# Side-chain swaps in a minibinder against a Pallidibacillus thermolactis transcriptional regulator

A helix-borne phenylalanine, surrounded by lysines and arginines, distinguishes the binding site examined here on a transcriptional regulator from Pallidibacillus thermolactis. All structures and binding outcomes below are computational predictions rather than experimental measurements.

Target sequence, possibly a single domain: MRLLHMTKEERKKCIKNVEKHFRNYNNYKISLSNLERQLSIASSDNPRYYSPPHSNKHSSEKFIKSEIEFMKMLIETIDKALTELSDIEREFVQYRYFNKWTVNKTALEMGYSEKAIFTIRNQVMDKLIIGLGSLSFMQ

The helical, 93-residue starting minibinder: SSVSVDEIDDDLLFDIVEALDDAGLSKEAEIFLENRPRMEDDGAKGLAEILVGVDREAALAAIEDLRSDPSEKARKFAERLAEEYERKLRELA

Predicted complex (target, then binder):
């Protein structure tokens, strides 16, 4: 982790990556559920299930398992990072990224000025950059 | 082009406030946030009117911070802001 040597520009990029992951958290959960269902179908010997004619069944299962592991890692990393936040900071994340509320609506609901919301956001991002580790530098 | 009526979404708003704070213009950030709803979708002009009242070096630092931002929206806003800032300075001269 390079937090102590992070330039302002690197920090801005990390924040954008963190926001992307948190905005997609529910999509990651949906993708995992779909992949788990696909794996169940691919592993089945039931002749009623569709199997693409040119699919290598073992290759398909291996690919699906790899994607499941990746989605689990993303979700688990976010879940763990959330445990490092205060109750107020988790509330901010819930409203801004999971509910996708505006800054104005978030501030009103939490009983803070918009300027105070920006302070809370900075505190959250400092923790999440560390908590997401390599994910804050990628994608 | 330079003449944009684009709304400032929340992501751009965070970028603007951060640039102002880093330039030592935290009071100006509060003024911008308080008056933003009344800027009639021309936030760059509104912010420029605030910035002509502060130290020139600080105003230019905030503008340059946004011009170097990874976000295209922030860079486009910075260009519009710089244009409005210079125009307003000429009016006051």
């Amino acid at each position: 982790m390079r937090l102590l040597h992070m330039t302002k520009e690197e920090r801005k990029k990390c924040i954008k990556n963190v926001e992307k992951h948190f905005r997609n958290y529910n999509n990651y959960k949906i993708s995992l559920s779909n992949l788990e269902r696909q794996l169940s179908i691919a592993s089945s010997d039931n002749p009623r299930y569709y199997s693409p004619p040119h699919s290598n069944k073992h290759s398909s299962e291996k690919f699906i398992k790899s994607e499941i592991e990746f989605m689990k890692m993303l979700i688990e990393t976010i879940d763990k990072a959330l445990t490092e936040l205060s109750d107020i900071e988790r509330e901010f994340v819930q409203y801004r990224y999971f509910n996708k509320w505006t800054v104005n609506k978030t501030a009103l609901e939490m009983g803070y000025s918009e300027k105070a919301i920006f302070t809370i956001r900075n505190q959250v991002m400092d923790k999440l950059i560390i908590g997401l580790g390599s994910l804050s530098f990628m994608q | 082009s330079s003449v944009s009526v684009d709304e400032i979404d929340d992501d751009l708003l965070f970028d603007i406030v951060e640039a102002l704070d880093d330039a030592g213009l935290s009071k100006e950030a509060e003024i911008f946030l308080e008056n933003r709803p009344r800027m009639e979708d021309d936030g760059a002009k509104g912010l420029a009117e605030i910035l002509v009242g502060v130290d020139r070096e600080a105003a230019l630092a905030a503008i340059e911070d946004l011009r170097s931002d990874p976000s295209e929206k922030a860079r486009k806003f910075a260009e519009r802001l710089a244009e409005e800032y210079e125009r307003k300075l000429r009016e006051l001269a």

Every swap is made in the binder. Each design is built from and compared with the running best, initially the starting sequence.

## 1. D11N/F14L/D22S/S68G

In the binder's first helix, D11 pairs with target R23 near the like-charged E19, F14 rests against target V103, F118 and R121, and D22 pairs with target K8. S68, in helix 4, grazes target E9. Introduced into the binder, these swaps give a predicted affinity that is severely compromised.

N11 hydrogen-bonds to R23, L14 retains only R121, S22 scarcely reaches K8 and G68 loses contact. Binder L33 also leaves F118. Losing salt bridges and nonpolar contact together probably explains the decline.

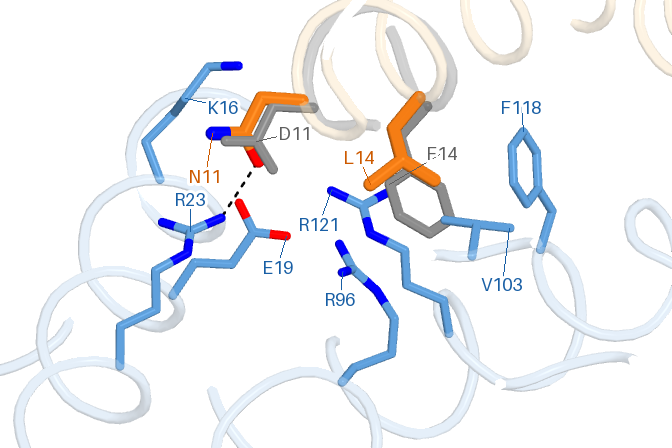
F14L and D11N near target R23, V103, F118 and R121, with old side chains gray, new ones orange and target residues blue. Here and below, any dashes link polar atoms that lie close in one sampled model; the text goes by what most predictions agree on, which may be fewer bonds.

## 2. F14Y/D65S/P70R/E79D

F14 lies against target V103, F118 and R121. D65, in helix 4, bridges target K8 and K12, the loop residue P70 touches target K13, and E79 has no steady partner. The combination is predicted to be strongly unfavorable for binding.

Y14 trades V103 for a hydrogen bond to R121, S65 and D79 make no lasting contact, and R70 sits near the like-charged K12. Binder E18 and D69 also lose salt bridges. Removing an acid and adding a base plausibly suits this lysine-rich patch poorly.

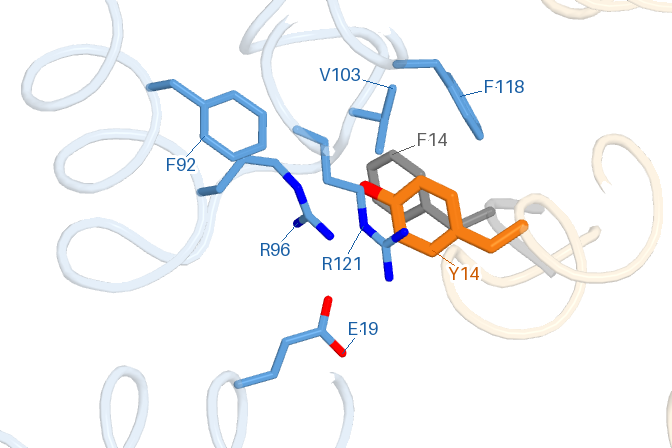
F14Y beside target V103, F118 and R121.

## 3. D22N/L33Y/D69N

D22 and the loop residue D69 pair with target K8 and K12, respectively, while L33, in helix 2, contacts target E114, K115 and F118. Relative to the running best, this variant reduces predicted binding.

Y33 keeps the leucine's partners, but neither asparagine can form a salt bridge. Binder D65 also loses its bridge to K8, though its backbone gains a hydrogen bond to K12. Weaker charge pairing is a likely contributor.

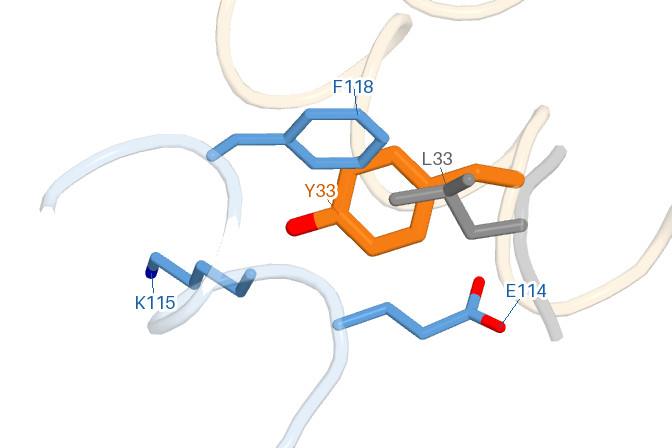
L33Y beside target E114, K115 and F118.

## 4. D10Q

D10, in helix 1, forms a salt bridge with target R96, nestles against T102 and V103, and hydrogen-bonds to the V103 backbone. In summary, D10Q is a predicted setback.

Glutamine preserves everything except the salt bridge. Since this swap stands alone, it suggests that the negative charge facing R96 matters in itself.

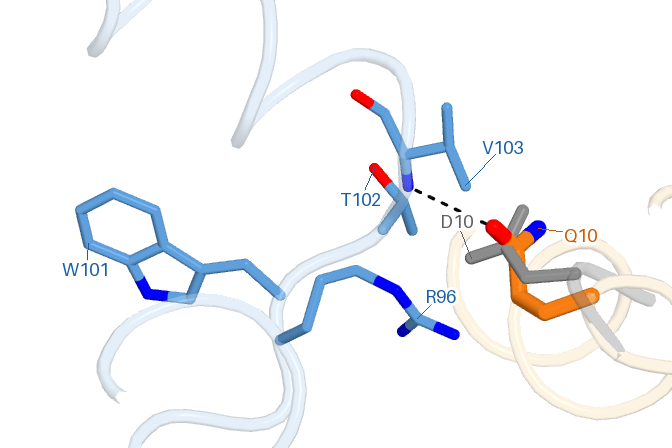
D10Q beside target R96, W101, T102 and V103.

## 5. D10A

The same aspartate, with its links to target R96, T102 and V103, becomes alanine. The binder's modelled hold on the target is looser.

A10 only brushes R96 and V103. Binder L13 shifts from F118 to V103, and L33 leaves F118 as E18 reaches it. Alanine, like glutamine, cannot pair with R96, which strengthens the case for an acid here.

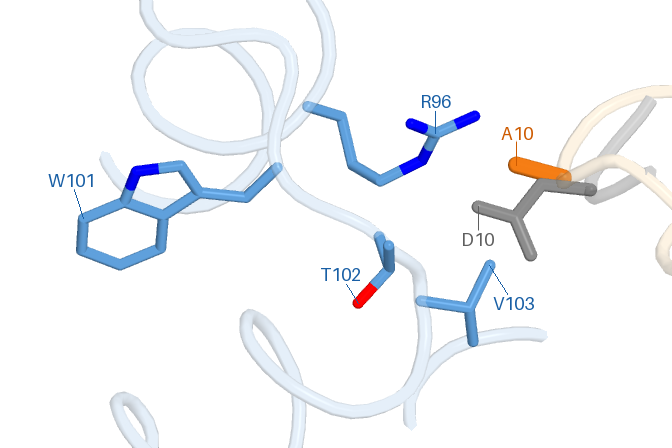
D10A beside target R96, T102 and V103.

## 6. S26I

S26, in helix 2, makes only glancing contact with target K115. Introduced into the binder, S26I gives a predicted affinity that is essentially conserved.

Isoleucine is equally peripheral, so its added nonpolar surface apparently finds little to cover. The starting sequence remains the running best.

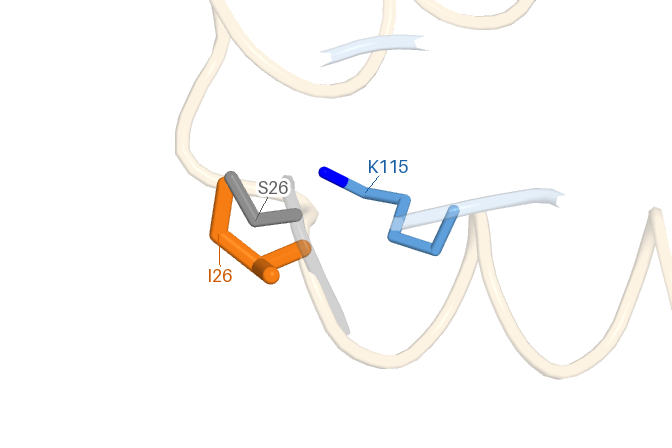
S26I near target K115.

## 7. F14Y/D65A/D69P

F14 contacts target V103, F118 and R121, while D65 bridges target K8 and K12 and D69 pairs with K12. These swaps are computed to be unfavorable for binding.

Y14 keeps F118 and R121 and hydrogen-bonds to target N122. A65 disengages, P69 hardly meets K12, and binder E18 loses target R11. As in design 2, tyrosine arrives with lost salt bridges, which may obscure its own effect.

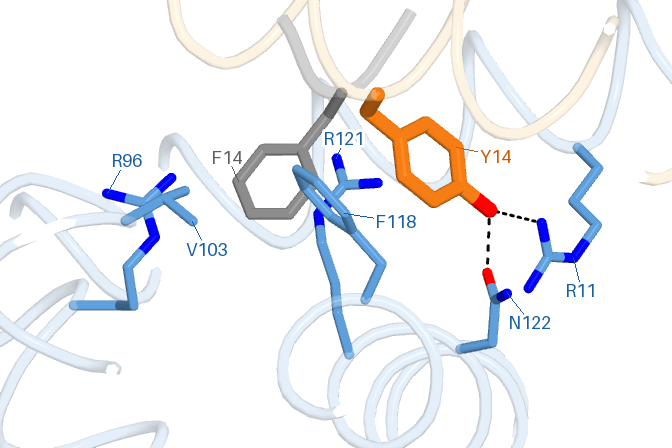
F14Y beside target V103, F118, R121 and N122.

## 8. F14M/D15E/D21L/D65R

Besides F14 at the target's F118 patch, three aspartates change: D15 pairs with target K16, D21 with K115, and D65 with K8 and K12. Relative to the running best, the variant greatly reduces predicted binding.

The complex cannot be modelled reliably, so the new contacts are unknown. Removing one lysine's acidic partner and placing arginine opposite two others is a plausible cause.

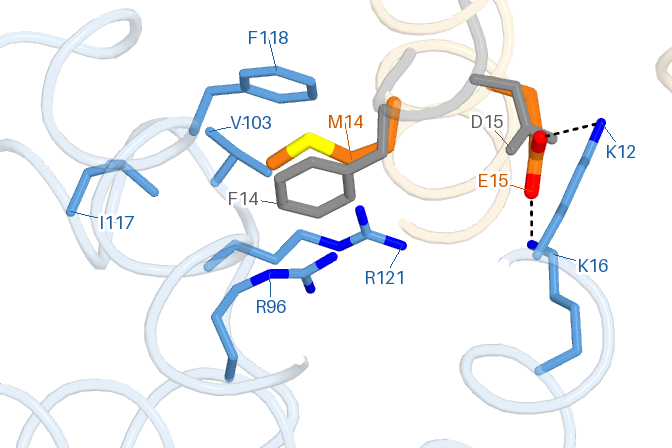
F14M and D15E near target K16, V103, F118 and R121.

## 9. L13I/E30V/D65R/S68D

L13, in helix 1, touches target F118, and E30, in helix 2, lies along target K115. D65 bridges target K8 and K12, and S68 skims E9. Taken together, the swaps are a predicted setback.

V30 retains K115, I13 and D68 have no steady partners, and R65 approaches the like-charged K8. Binder L33 leaves F118. New contacts from binder F14, V17 and E18 apparently fail to offset these losses and the probable repulsion.

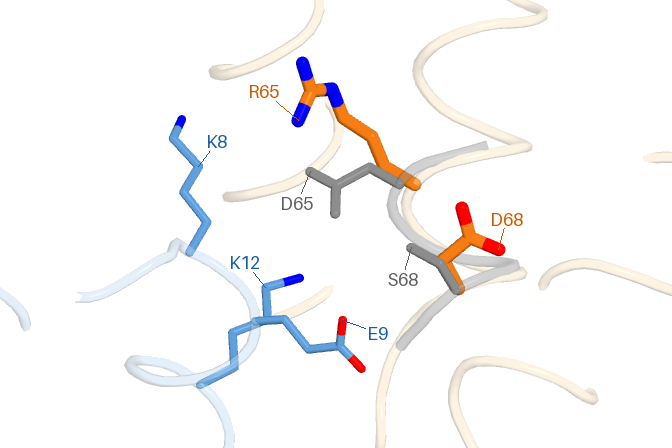
D65R and S68D near target K8, E9 and K12.

## 10. S26T/E30Q/L33E/D65E

In helix 2, S26 grazes target K115, E30 rests on it, and L33 spans target E114, K115 and F118. D65 pairs with target K8 and K12. The binder's predicted hold on the target is much looser.

No dependable binding geometry emerges. E33 would bring a charge close to the F118 ring and the acidic E114, which may be costly, although its share cannot be separated.

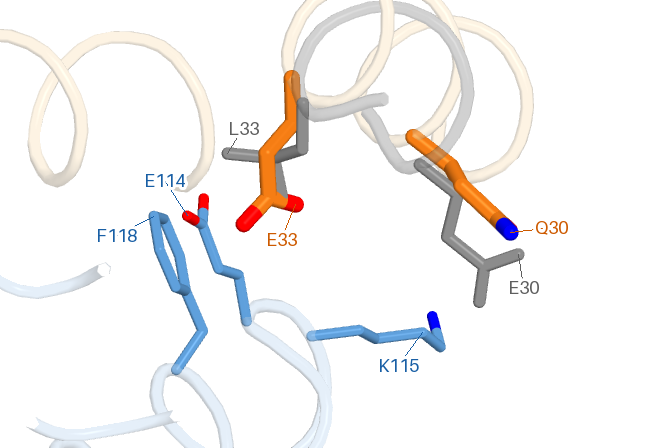
L33E and E30Q near target E114, K115 and F118.

## 11. F14Y/P37G/P70A

F14 sits against target V103, F118 and R121, P37 in helix 2 has no steady target contact, and P70 touches target K13. Introduced into the binder, these swaps give a predicted affinity that is improved, and all three enter the running best.

Y14 keeps F118 and R121 and hydrogen-bonds to target R11, R121 and N122. G37 remains unengaged and A70 brushes target E9. Binder V17 gains K115, and E18 replaces D65 as a partner of K12. Unlike the earlier tyrosine designs, this one keeps all the interface acids. The hydrogen bonds may help, but so may backbone adjustments from removing two prolines.

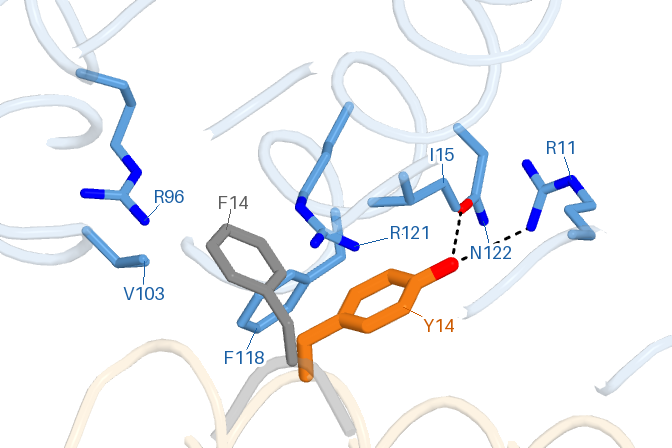
F14Y beside target R11, F118, R121 and N122.

## 12. Y14I/V17F/E34K/E72P

Y14 contacts target F118 and hydrogen-bonds to R11, R121 and N122. One helical turn away, V17 touches target K115 and F118, while E34 and E72 lack steady partners. This set is predicted to be favorable for binding and is carried forward.

I14 contacts F118 and R121 without the hydrogen bonds, which therefore seem dispensable. F17 retains the valine's partners, and K34 and P72 stay unengaged. Binder E18 switches from K8 and K12 to R121, and D21 loses its K115 bridge. A compact side chain at 14 beside a broad ring at 17 may fit F118 better, though no swap is isolated.

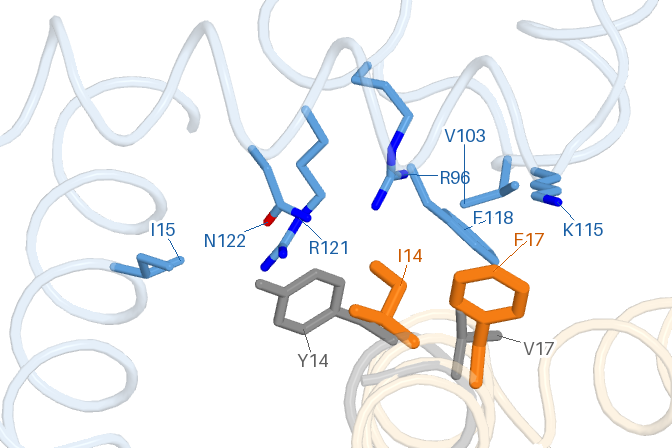
Y14I and V17F around target K115, F118 and R121.

## 13. D22E/S26Y/L33K/A70Y

D22 pairs with target K8 and L33 rests on target F118, while S26 and A70 lightly touch target K115 and E9, respectively. Relative to the running best, this variant sharply reduces predicted binding.

The model yields no trustworthy arrangement. Lysine at 33 could be repelled by K115 or poorly accommodated beside F118, and the two tyrosines might add crowding.

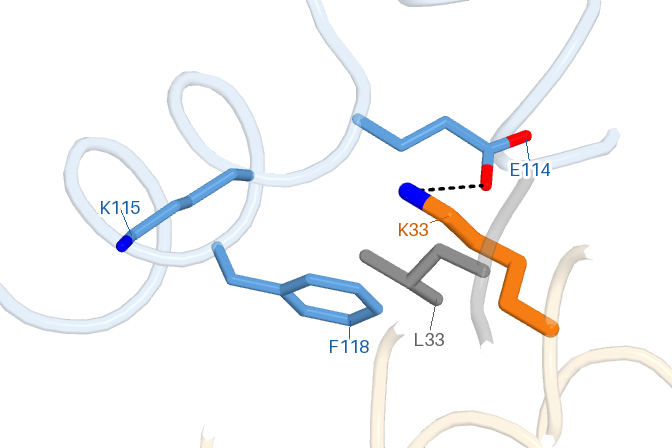
L33K near target E114, K115 and F118.

## 14. I14W/F17S/K34E/P72E

I14 contacts target F118 and R121, and F17 covers target K115 and F118. K34 and P72, neither steadily engaged, revert to glutamate. In summary, the design is a large predicted setback.

W14 keeps the isoleucine's partners, S17 retains only F118, and the glutamates make no lasting contact. Serine offers much less nonpolar surface than phenylalanine, and tryptophan apparently cannot compensate, although the reversions may also matter.

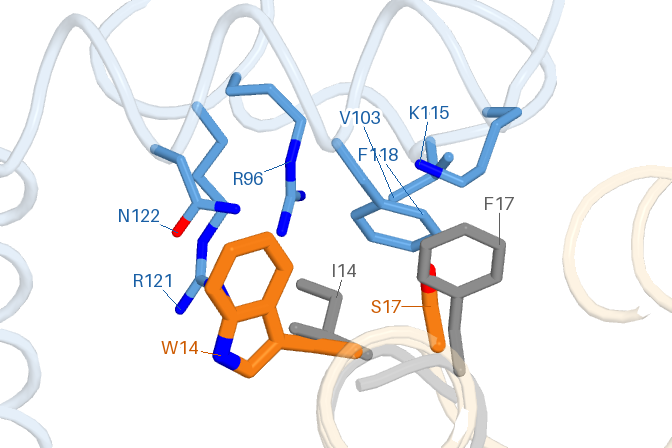
I14W and F17S around target K115, F118 and R121.

## 15. D11E/L13M/L33R

D11 now pairs with target K16 and R23, close to E19, while L13 and L33 both touch target F118. The binder's computed hold on the target is far looser.

Its placement is too uncertain to assign contacts. D11E and L13M are chemically conservative, so suspicion falls on arginine, another long, charged side chain at position 33, but the attribution remains tentative.

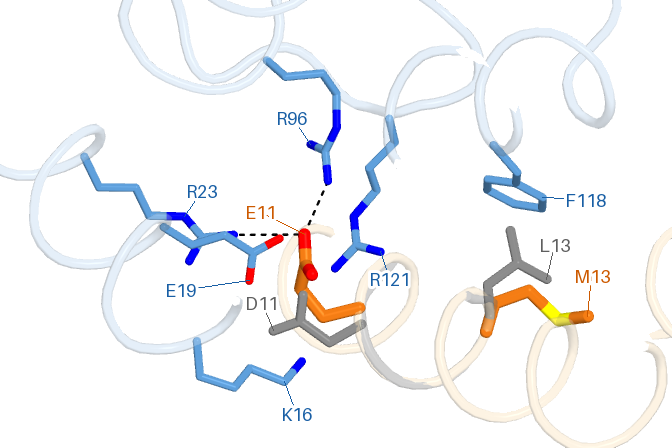
D11E and L13M near target K16, E19, R23 and F118.

## 16. L33G

L33, in contact with target F118, loses its side chain altogether. Introduced into the binder, L33G gives a predicted affinity that is improved, and it joins the running best.

G33 only grazes target E114. Binder F17 now reaches E114, L13 moves from F118 to V103, and E18 touches K8 while giving up its R121 bridge. This isolated swap shows that the modelled interface does not need the leucine. Removing it may give F17 room to settle, consistent with the poorer predictions for every design with another large residue at 33.

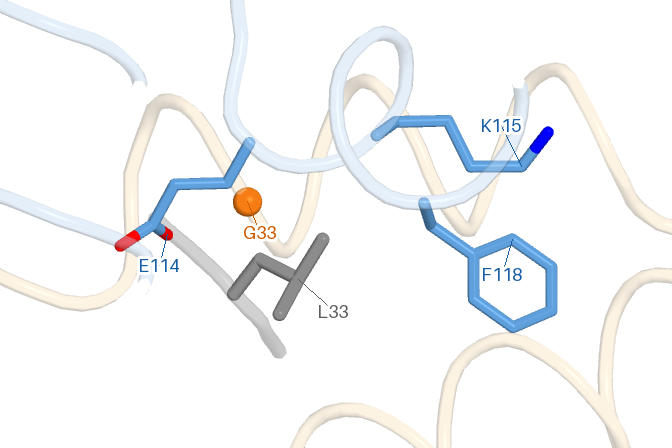
L33G beside target E114, K115 and F118.

## 17. L13A/I14E/D21Y/A29D

L13 touches target V103 and I14 contacts target F118 and R121. D21 pairs with target K115, against which A29 of helix 2 also rests. These swaps are predicted to be highly unfavorable for binding.

No credible complex is obtained. The likely cost is lost nonpolar contact with V103 and F118, together with the removal of K115's acidic partner.

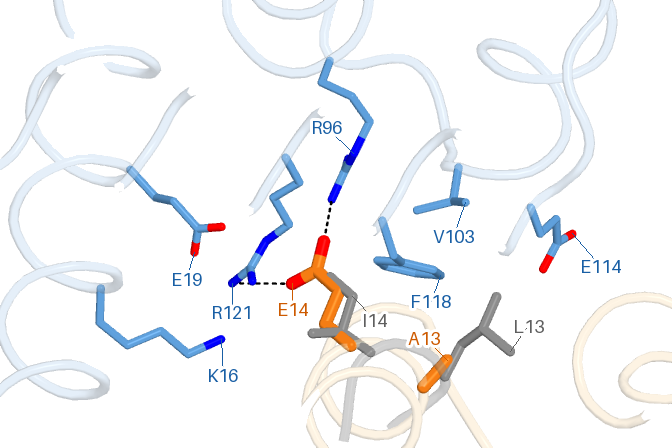
I14E and L13A near target V103, F118 and R121.

## The resulting binder

The best overall is design 16, which carries F14I/V17F/L33G/E34K/P37G/P70A/E72P relative to the start. Its interface is modelled with confidence, and its predicted binding is far better than that of the starting binder.

Final sequence: SSVSVDEIDDDLLIDIFEALDDAGLSKEAEIFGKNRGRMEDDGAKGLAEILVGVDREAALAAIEDLRSDASPKARKFAERLAEEYERKLRELA

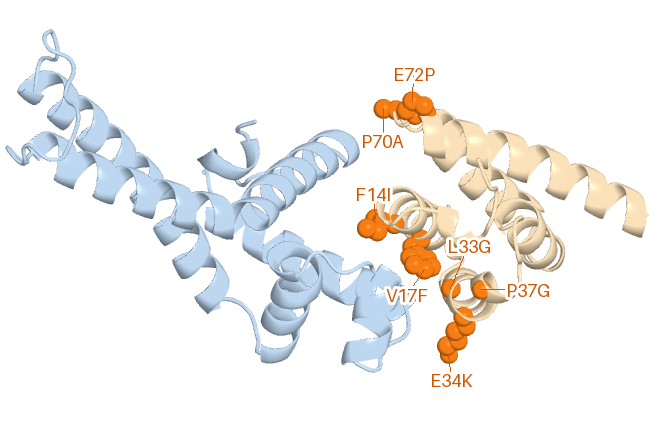
The final complex, with the target pale blue, the binder pale orange and side chains that differ from the start as orange spheres.

The predictions favor a nonpolar center on the binder's first helix: L13 against target V103, a compact I14 against F118 and R121, and an aromatic F17 across E114, K115 and F118. In helix 2 they favor glycine at 33, with A29 and E30 beside target K115 and E30 hydrogen-bonded to S113. Position 26 tolerates isoleucine without evident benefit.

Around this center, the predictions favor acids opposite the target's basic residues. Binder D10, facing R96, has the clearest support because it is tested alone. D21 pairs with K115, D22 and D65 with K8, and E18 and D69 with K12, while binder R36 meets the target's acidic E114.

The changes to avoid, judging mostly from combined swaps, are neutralizing these acids, placing arginine at 65 or 70 near the target's lysines, putting a charge at 14 or a small polar residue at 17, and filling position 33 with a bulky or charged side chain.